# Side-chain changes in a minibinder against a DUF7448 domain-containing protein

The starting design is a 90-residue minibinder whose four helices sit against strands and loops of its target, a DUF7448 domain-containing protein.

Target sequence: MINYGTKEQLKEQLLYKRIIKWAGDCLELEDGTIVTIEESEQDCCASAGGEFKDVKLDAVITDVEFGELEVVEGDEDFGEYSMRNTVTLYHNQNPIAIADCEADAGNGGYYYSVCSLVIKNVHYKVVEA

Starting design: GDKLTEEEKQLGKEVFLLRIEILKKYGMSARELHDIILSHFSEEEQEVLKNNHKEFQKKIEENGGRKRKVFKQIMLPLLKKMKKILKELQ

Modelled complex:
């Protein structure tokens, strides 16, 4: 069973810490906290995932903001569509990391997947389809 | 040929958008909606949906890699039923 957390709990894990390392779908904060983008749930041929973009190391996280859900067209000849959303980490008004996440519903849009930020085995949903 | 008609493409898009609208409106998880949709299908249809990935890949190999043809045979009839179910949940 997946342990899903709240946006407030996510903020508690991230706020006022510096990002010291970055690799694709993973950030390390100054206190050793590891933040990953993971596929929390999937069924059949559906998939979810993402990566961190525009990461500025050694900046302190002062705010966390979820973006807006967006439909993304894939191969319409297979009914392939996904949802996209972002979580942006800020230093004051400057973005210092963007979790760019997608989740699709598989062949024909029948199935489901969930993309999350994961910290200490707690999953924070970013987008699902 | 193998290409979906515009009407068939519109069906797929419409089903996906209806799913998203329902997720937003009722605040349910994608898994919960999937389970609700599945419950409206017959036992045989549920088996197709549950095993779709394996059966879909097998059918593609049997049809010489013609993925669109297999999609039309298996998924399009189920999409029509899924649209009806989603409209009722709307």
């Amino acid at each position: 069973m997946i342990n899903y957390g709240t946006k407030e709990q996510l903020k508690e894990q991230l706020l006022y810490k510096r990002i010291i390392k970055w690799a694709g779908d993973c950030l390390e904060l100054e206190d050793g906290t590891i933040v990953t983008i993971e596929e929390s749930e999937q069924d059949c041929c559906a998939s979810a995932g993402g990566e961190f973009k525009d990461v500025k190391l050694d900046a302190v996280i002062t705010d966390v903001e979820f973006g807006e859900l967006e439909v993304v067209e894939g191969d319409e000849d297979f009914g392939e569509y996904s949802m996209r959303n972002t979580v942006t980490l800020y230093h004051n008004q400057n973005p210092i990391a963007i979790a760019d996440c997608e989740a699709d519903a598989g062949n024909g849009g029948y199935y489901y997947s969930v993309c999350s930020l994961v910290i200490k085995n707690v999953h924070y949903k970013v987008v699902e389809a | 040929g193998d290409k979906l008609t515009e009407e068939e493409k519109q069906l797929g898009k419409e089903v996906f958008l209806l799913r998203i609208e329902i997720l937003k409106k009722y605040g349910m998880s994608a898994r919960e909606l999937h389970d609700i949709i599945l419950s409206h299908f017959s036992e045989e249809e549920q088996e197709v949906l549950k095993n779709n990935h394996k059966e879909f890949q097998k059918k593609i190999e049997e049809n010489g890699g013609r993925k669109r043809k297999v999609f039309k045979q298996i998924m399009l009839p189920l999409l029509k039923k899924m649209k009806k179910i989603l409209k009722e949940l709307q």

On binder helix 1, Phe16 lies against a largely nonpolar patch around target Met83, and Arg19 hydrogen-bonds to the target loop running from Asn107 to Tyr111. Helix 2 brings binder Ala30, Arg31 and His34 to target Glu128, Glu41 and Asp43, respectively. Helices 3 and 4 also meet the Asn107–Tyr111 loop, and helix 4 reaches target Asp77 and Phe78. All structures and outcomes here come from computational prediction of the interface, not from measurement.

(1) What the R31M variant does to predicted binding, relative to the starting design, is reduce it. Binder Arg31, on helix 2, forms a salt bridge with target Glu41 and rests against target Tyr112. Methionine has no charge to offer the glutamate, which may explain the loss, although its own placement is too uncertain to interpret.

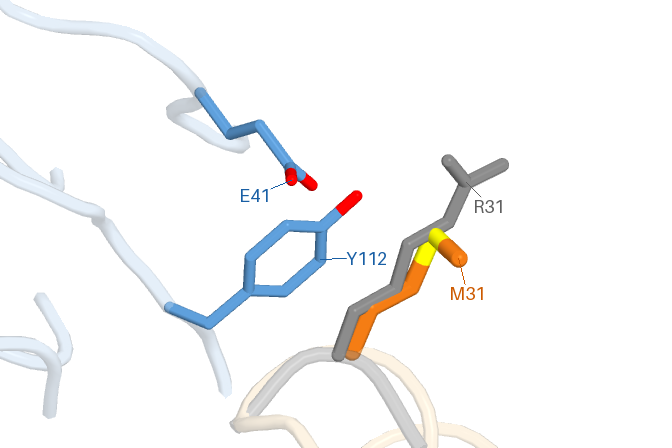
R31M, with the old side chain in gray, the new one in orange, and target Glu41 and Tyr112 in blue. Throughout, dashed lines are the polar contacts of just the one model drawn; the text follows the consensus of the predictions, so the two can differ.

(2) F71W appears to have essentially no effect on modelled binding. On binder helix 4, Phe71 touches target Phe78 and Gly108. Tryptophan stays against Phe78 and hydrogen-bonds to its backbone but gives up Gly108. Packing also lapses between binder Lys9 and target Glu76, and between binder Asn52 and target Tyr111, so gains and losses may cancel.

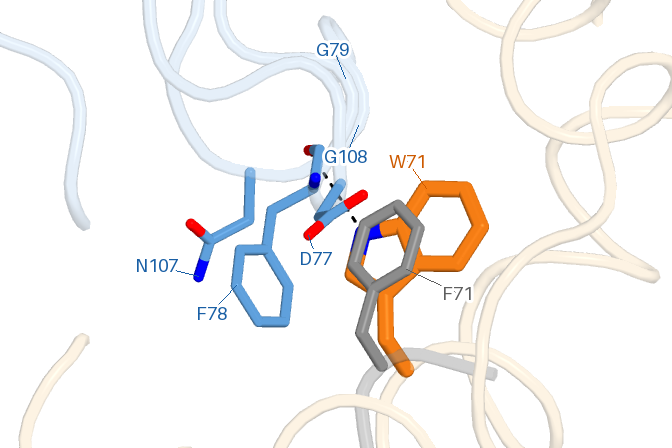
F71W near target Phe78, Gly79 and Gly108.

(3) Against the target, R31L makes for a worse predicted binder. Leucine preserves the contact with target Tyr112 but cannot form the salt bridge to target Glu41. Since both uncharged replacements fare worse, the charge pair is probably the valuable part of what arginine supplies.

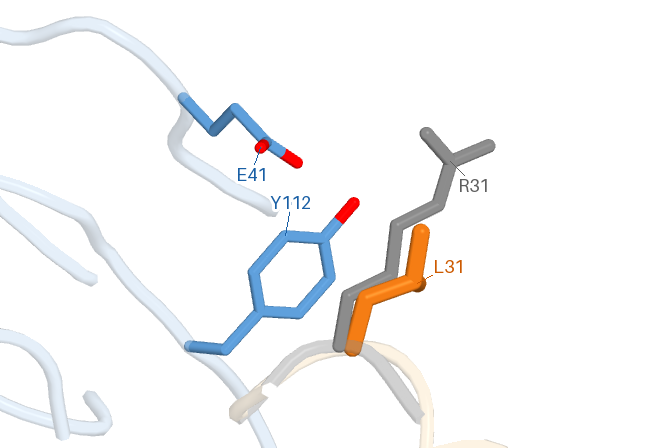
R31L beside target Glu41 and Tyr112.

(4) The L79H substitution is about neutral with respect to computed affinity. Binder Leu79, on helix 4, lies against target Gly108. Histidine retains that contact, hydrogen-bonds to the glycine backbone, and engages target Tyr110 through packing and a bond from its own main chain. Binder Phe71 meanwhile loses touch with Gly108, which may offset the additions. The starting design remains the current lead.

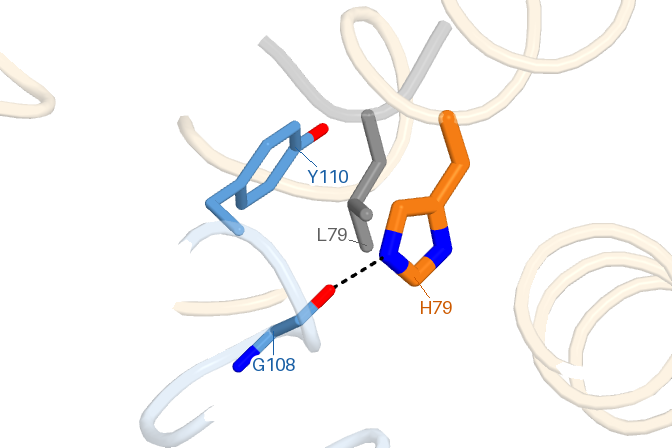
L79H with target Gly108 and Tyr110.

(5) What N52F+L79Q does to predicted binding is improve it greatly. On binder helix 3, Asn52 hydrogen-bonds to target Asn107 and Tyr111 and leans on the latter, whereas Phe52 simply lies against Asn107. Binder Gln79 keeps leucine's contact with target Gly108 and adds a hydrogen bond to its backbone, which the absence of a side chain leaves accessible. New packing joins binder Ile20 to target Ala129 and binder Met75 to target Gly108. Neither change is tested alone, and histidine's similar bond to Gly108 brought no net gain, so the credit cannot be divided. Both changes are carried forward as the current lead.

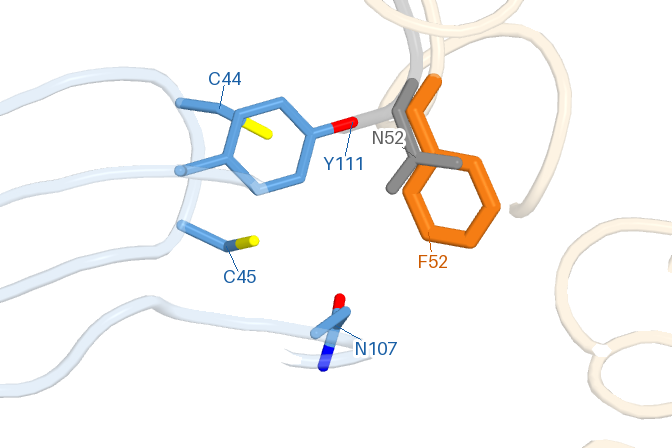
N52F among target Cys44, Cys45, Asn107 and Tyr111.

(6) R19Q+K67R appears to impair binding in the model. Binder Arg19 hydrogen-bonds to the backbone of target Gly109 and Tyr111, while the shorter, neutral glutamine reaches only Gly109. On binder helix 4, Arg67 meets target Phe78 as lysine does, and elsewhere binder Leu17 parts from target Val71. The lost bond to Tyr111 is a plausible cause, though this candidate alone cannot separate the changes.

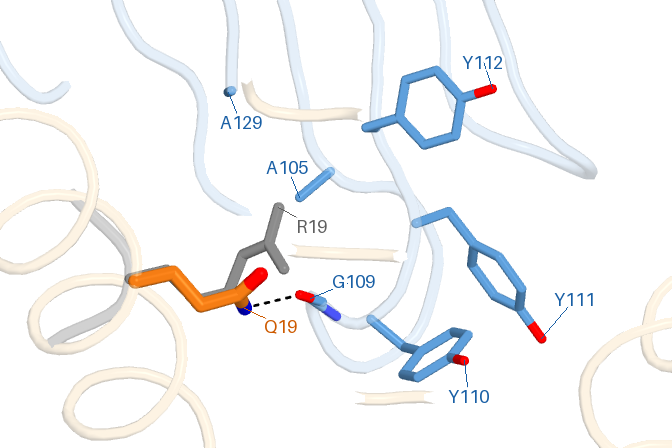
R19Q facing target Gly109, Tyr110 and Tyr111.

(7) S29T makes for an essentially unchanged binder in the prediction. Binder Ser29 sits in a loop and only grazes target Lys125 and Glu128. Threonine does the same, so its extra methyl group seems to find nothing useful to cover.

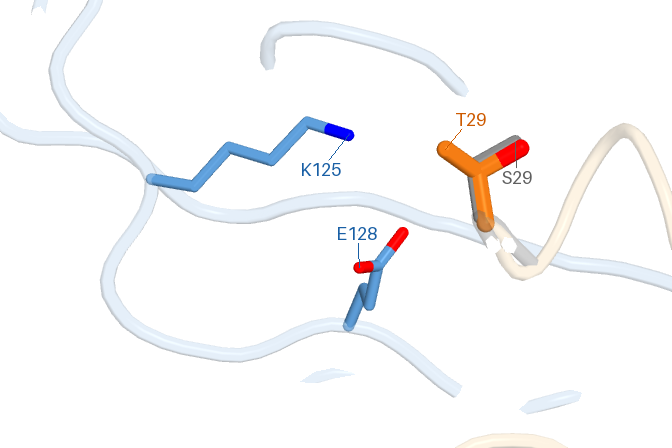
S29T near target Lys125 and Glu128.

(8) The F16E+F56L substitutions sharply reduce predicted affinity. Binder Phe16 spans target Val71, Tyr81, Ser82, Met83, Ala105 and Ala129, of which glutamate retains only Tyr81. On binder helix 3, Phe56 rests on target Phe78, whereas Leu56 merely brushes target Asn107. Binder Arg19 loses its bonds to the target backbone, and binder Ile20 trades target Ala129 for Val71. New contacts from binder Met75 and Leu78 to target Tyr110 do not compensate. A carboxylate facing a nonpolar patch is probably costly, but either change may contribute.

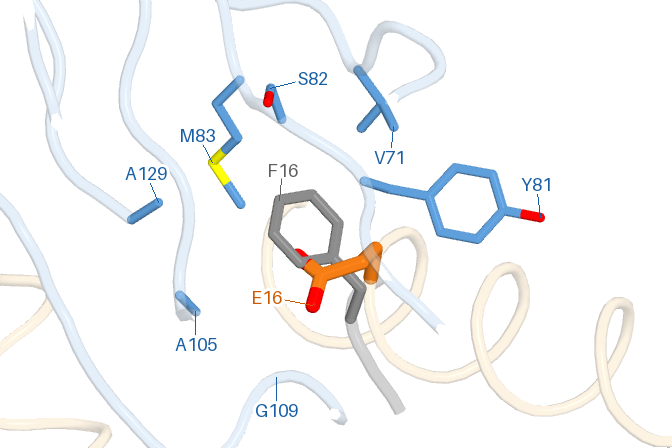
F16E among target Val71, Tyr81, Met83, Ala105 and Ala129.

(9) What K67R alone does to computed binding, relative to the current lead, is essentially nothing. Lysine and arginine are both long and positively charged, and either lies against target Phe78. This points to R19Q as the likely source of the loss in candidate 6.

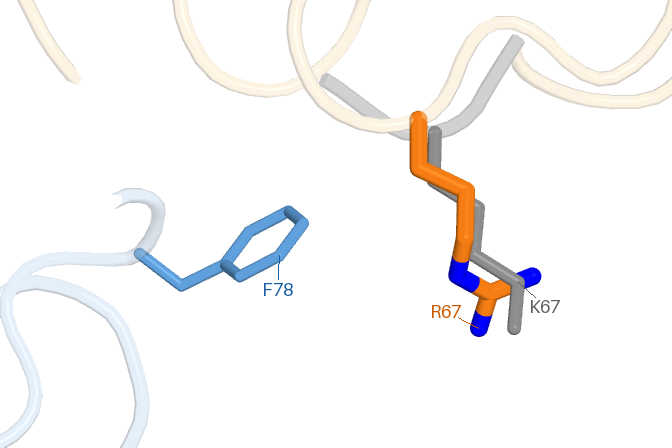
K67R beside target Phe78.

(10) R19E appears to impair predicted binding. The bonds from binder Arg19 to the backbone of target Gly109 and Tyr111 disappear, and glutamate only skims target Ala105 and Gly109. Backbone carbonyls need a hydrogen-bond donor, which a carboxylate lacks, and this probably outweighs a new bond between binder Arg31 and target Tyr112.

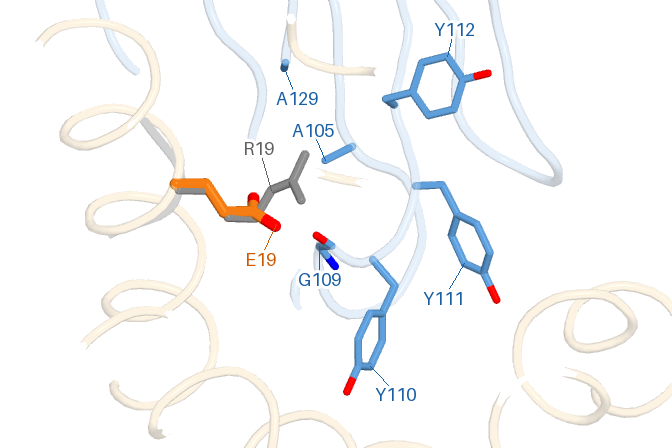
R19E with target Ala105, Gly109 and Tyr111.

(11) Against the target, L4M makes for a better predicted binder. In the loop before binder helix 1, leucine and methionine both lie against target Asp77. The longer, more flexible methionine may fit more comfortably, but the contacts do not explain the gain. L4M joins N52F+L79Q in the current lead.

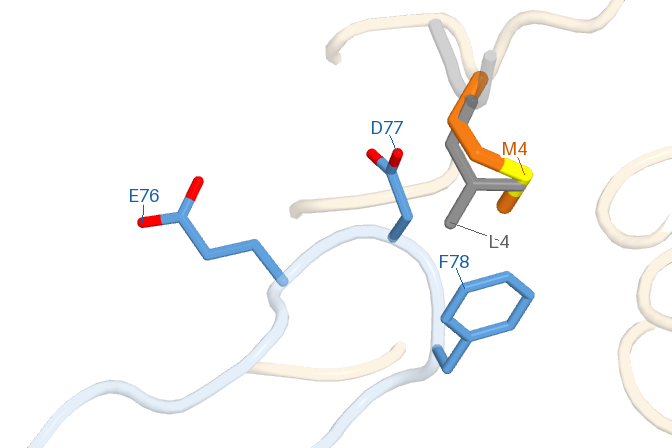
L4M alongside target Glu76, Asp77 and Phe78.

(12) The K54D+I74V substitutions are roughly neutral for modelled affinity. Neither binder position, 54 on helix 3 or 74 on helix 4, holds a lasting contact with the target before or after. That is presumably why even a charge reversal matters little.

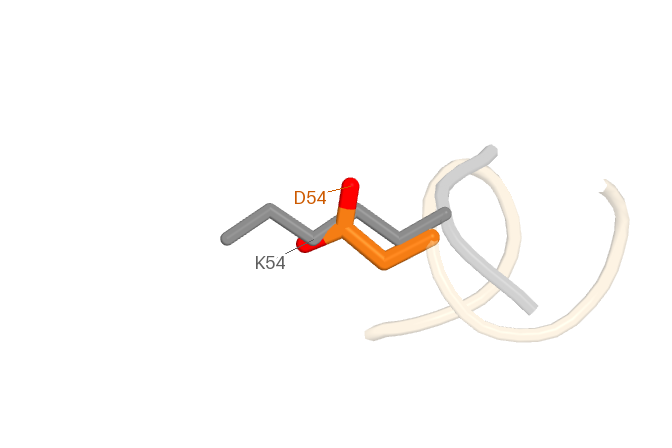
K54D, with no target residue close enough to be drawn.

(13) What the F16S variant does to predicted binding is weaken it. Serine hydrogen-bonds to the backbone of target Gly79, but of the ring's broad footprint it keeps only target Tyr81. Binder Ile20 replaces Leu17 against target Val71, and binder His34 gains contact with target Tyr111. Changed alone here, position 16 seems to need nonpolar bulk more than a polar bond.

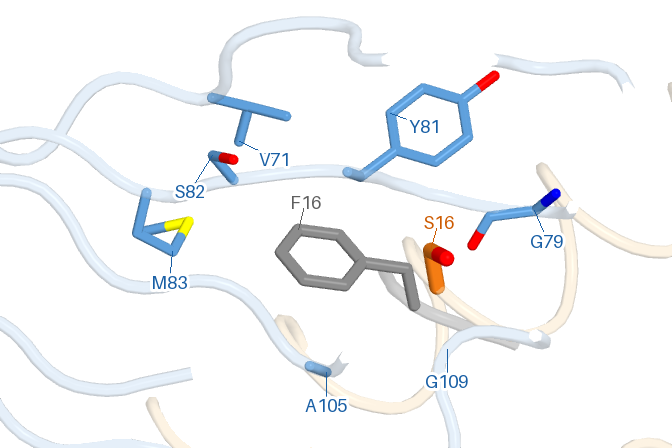
F16S among target Val71, Gly79, Tyr81 and Met83.

(14) F71Y appears to leave computed binding about where it is. Tyrosine preserves the contacts with target Phe78 and Gly108 and adds a hydrogen bond to the Phe78 backbone, while binder Leu38 loses touch with target Tyr110. As with tryptophan, the extra bond brings no net benefit, suggesting that the aromatic ring already supplies what this site needs.

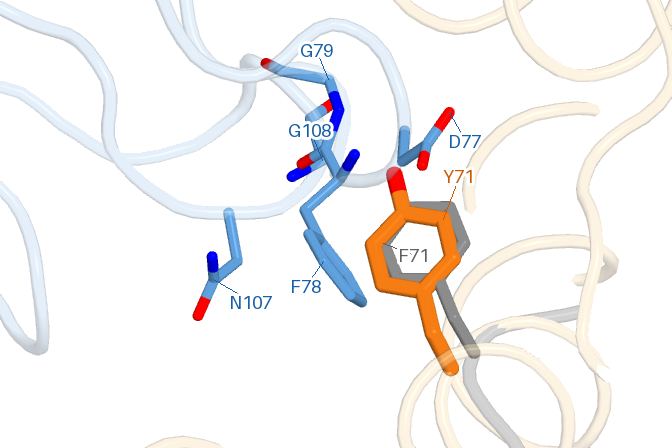
F71Y near target Phe78, Gly79 and Gly108.

(15) Against the target, R19K makes for a better binder in the prediction. Lysine retains arginine's hydrogen bonds to the backbone of target Gly109 and Tyr111 and also reaches that of target Tyr110. Its compact ammonium group may fit among the loop's carbonyls better than a flat guanidinium does. A preference for a well-placed positive donor would also explain the glutamine and glutamate results. R19K is carried into the current lead.

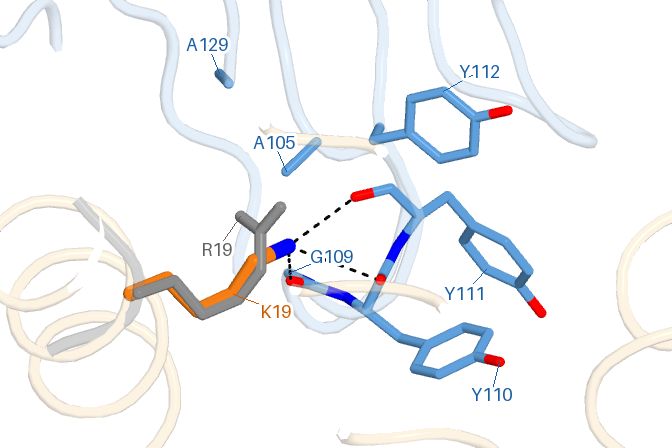
R19K facing target Gly109, Tyr110 and Tyr111.

(16) The A30L substitution greatly reduces predicted affinity. Binder Ala30, on helix 2, sits against target Tyr112, Glu128 and Ala129, and its backbone hydrogen-bonds to Glu128. Leucine has the same neighbours but loses that bond. Packing is also lost between binder Ile20 and target Ala129, and between binder Arg31 and target Tyr112, as though the larger side chain props the surfaces apart.

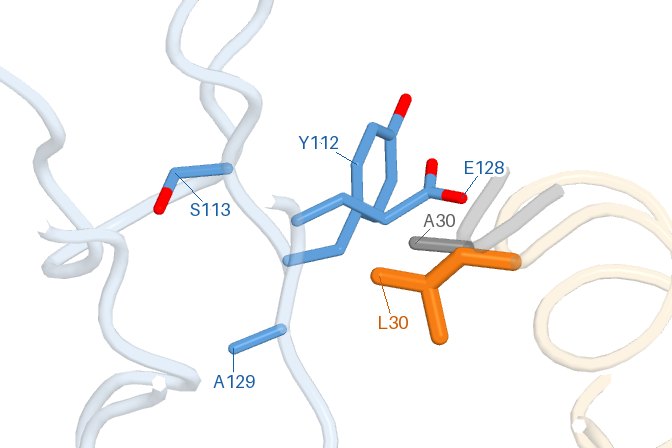
A30L with target Tyr112, Ser113, Glu128 and Ala129.

The best design overall is candidate 15, which carries L4M+R19K+N52F+L79Q. It is predicted to bind far better than the starting design, and its interface is modelled with confidence.

Final design: GDKMTEEEKQLGKEVFLLKIEILKKYGMSARELHDIILSHFSEEEQEVLKNFHKEFQKKIEENGGRKRKVFKQIMLPLQKKMKKILKELQ

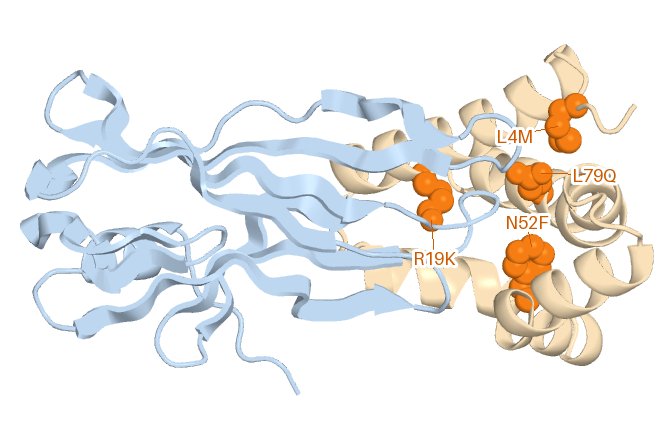
The whole final complex, with the target in pale blue, the binder in pale orange, and side chains that differ from the start as orange spheres.

The predictions favor a binder that offers hydrogen-bond donors to the backbone of the target's Asn107–Tyr111 loop, with lysine the best of the residues tried at binder position 19. Binder Phe52 and Gln79 are favored along the same loop, though only as a pair. Elsewhere on the binder, the predictions favor phenylalanine at 16 to cover the patch around target Met83, a small residue at 30 for close approach to target Glu128, and arginine at 31 to pair with target Glu41. Methionine is preferred to leucine at 4. Against target Phe78 there is more freedom: phenylalanine, tyrosine or tryptophan serves at binder position 71, and lysine or arginine at 67.

The binder changes to avoid are small polar or acidic residues at 16, loss of the positive charge at 19 or 31, and bulk at 30. An added hydrogen bond does not by itself promise stronger predicted binding, particularly when existing packing is given up to make it.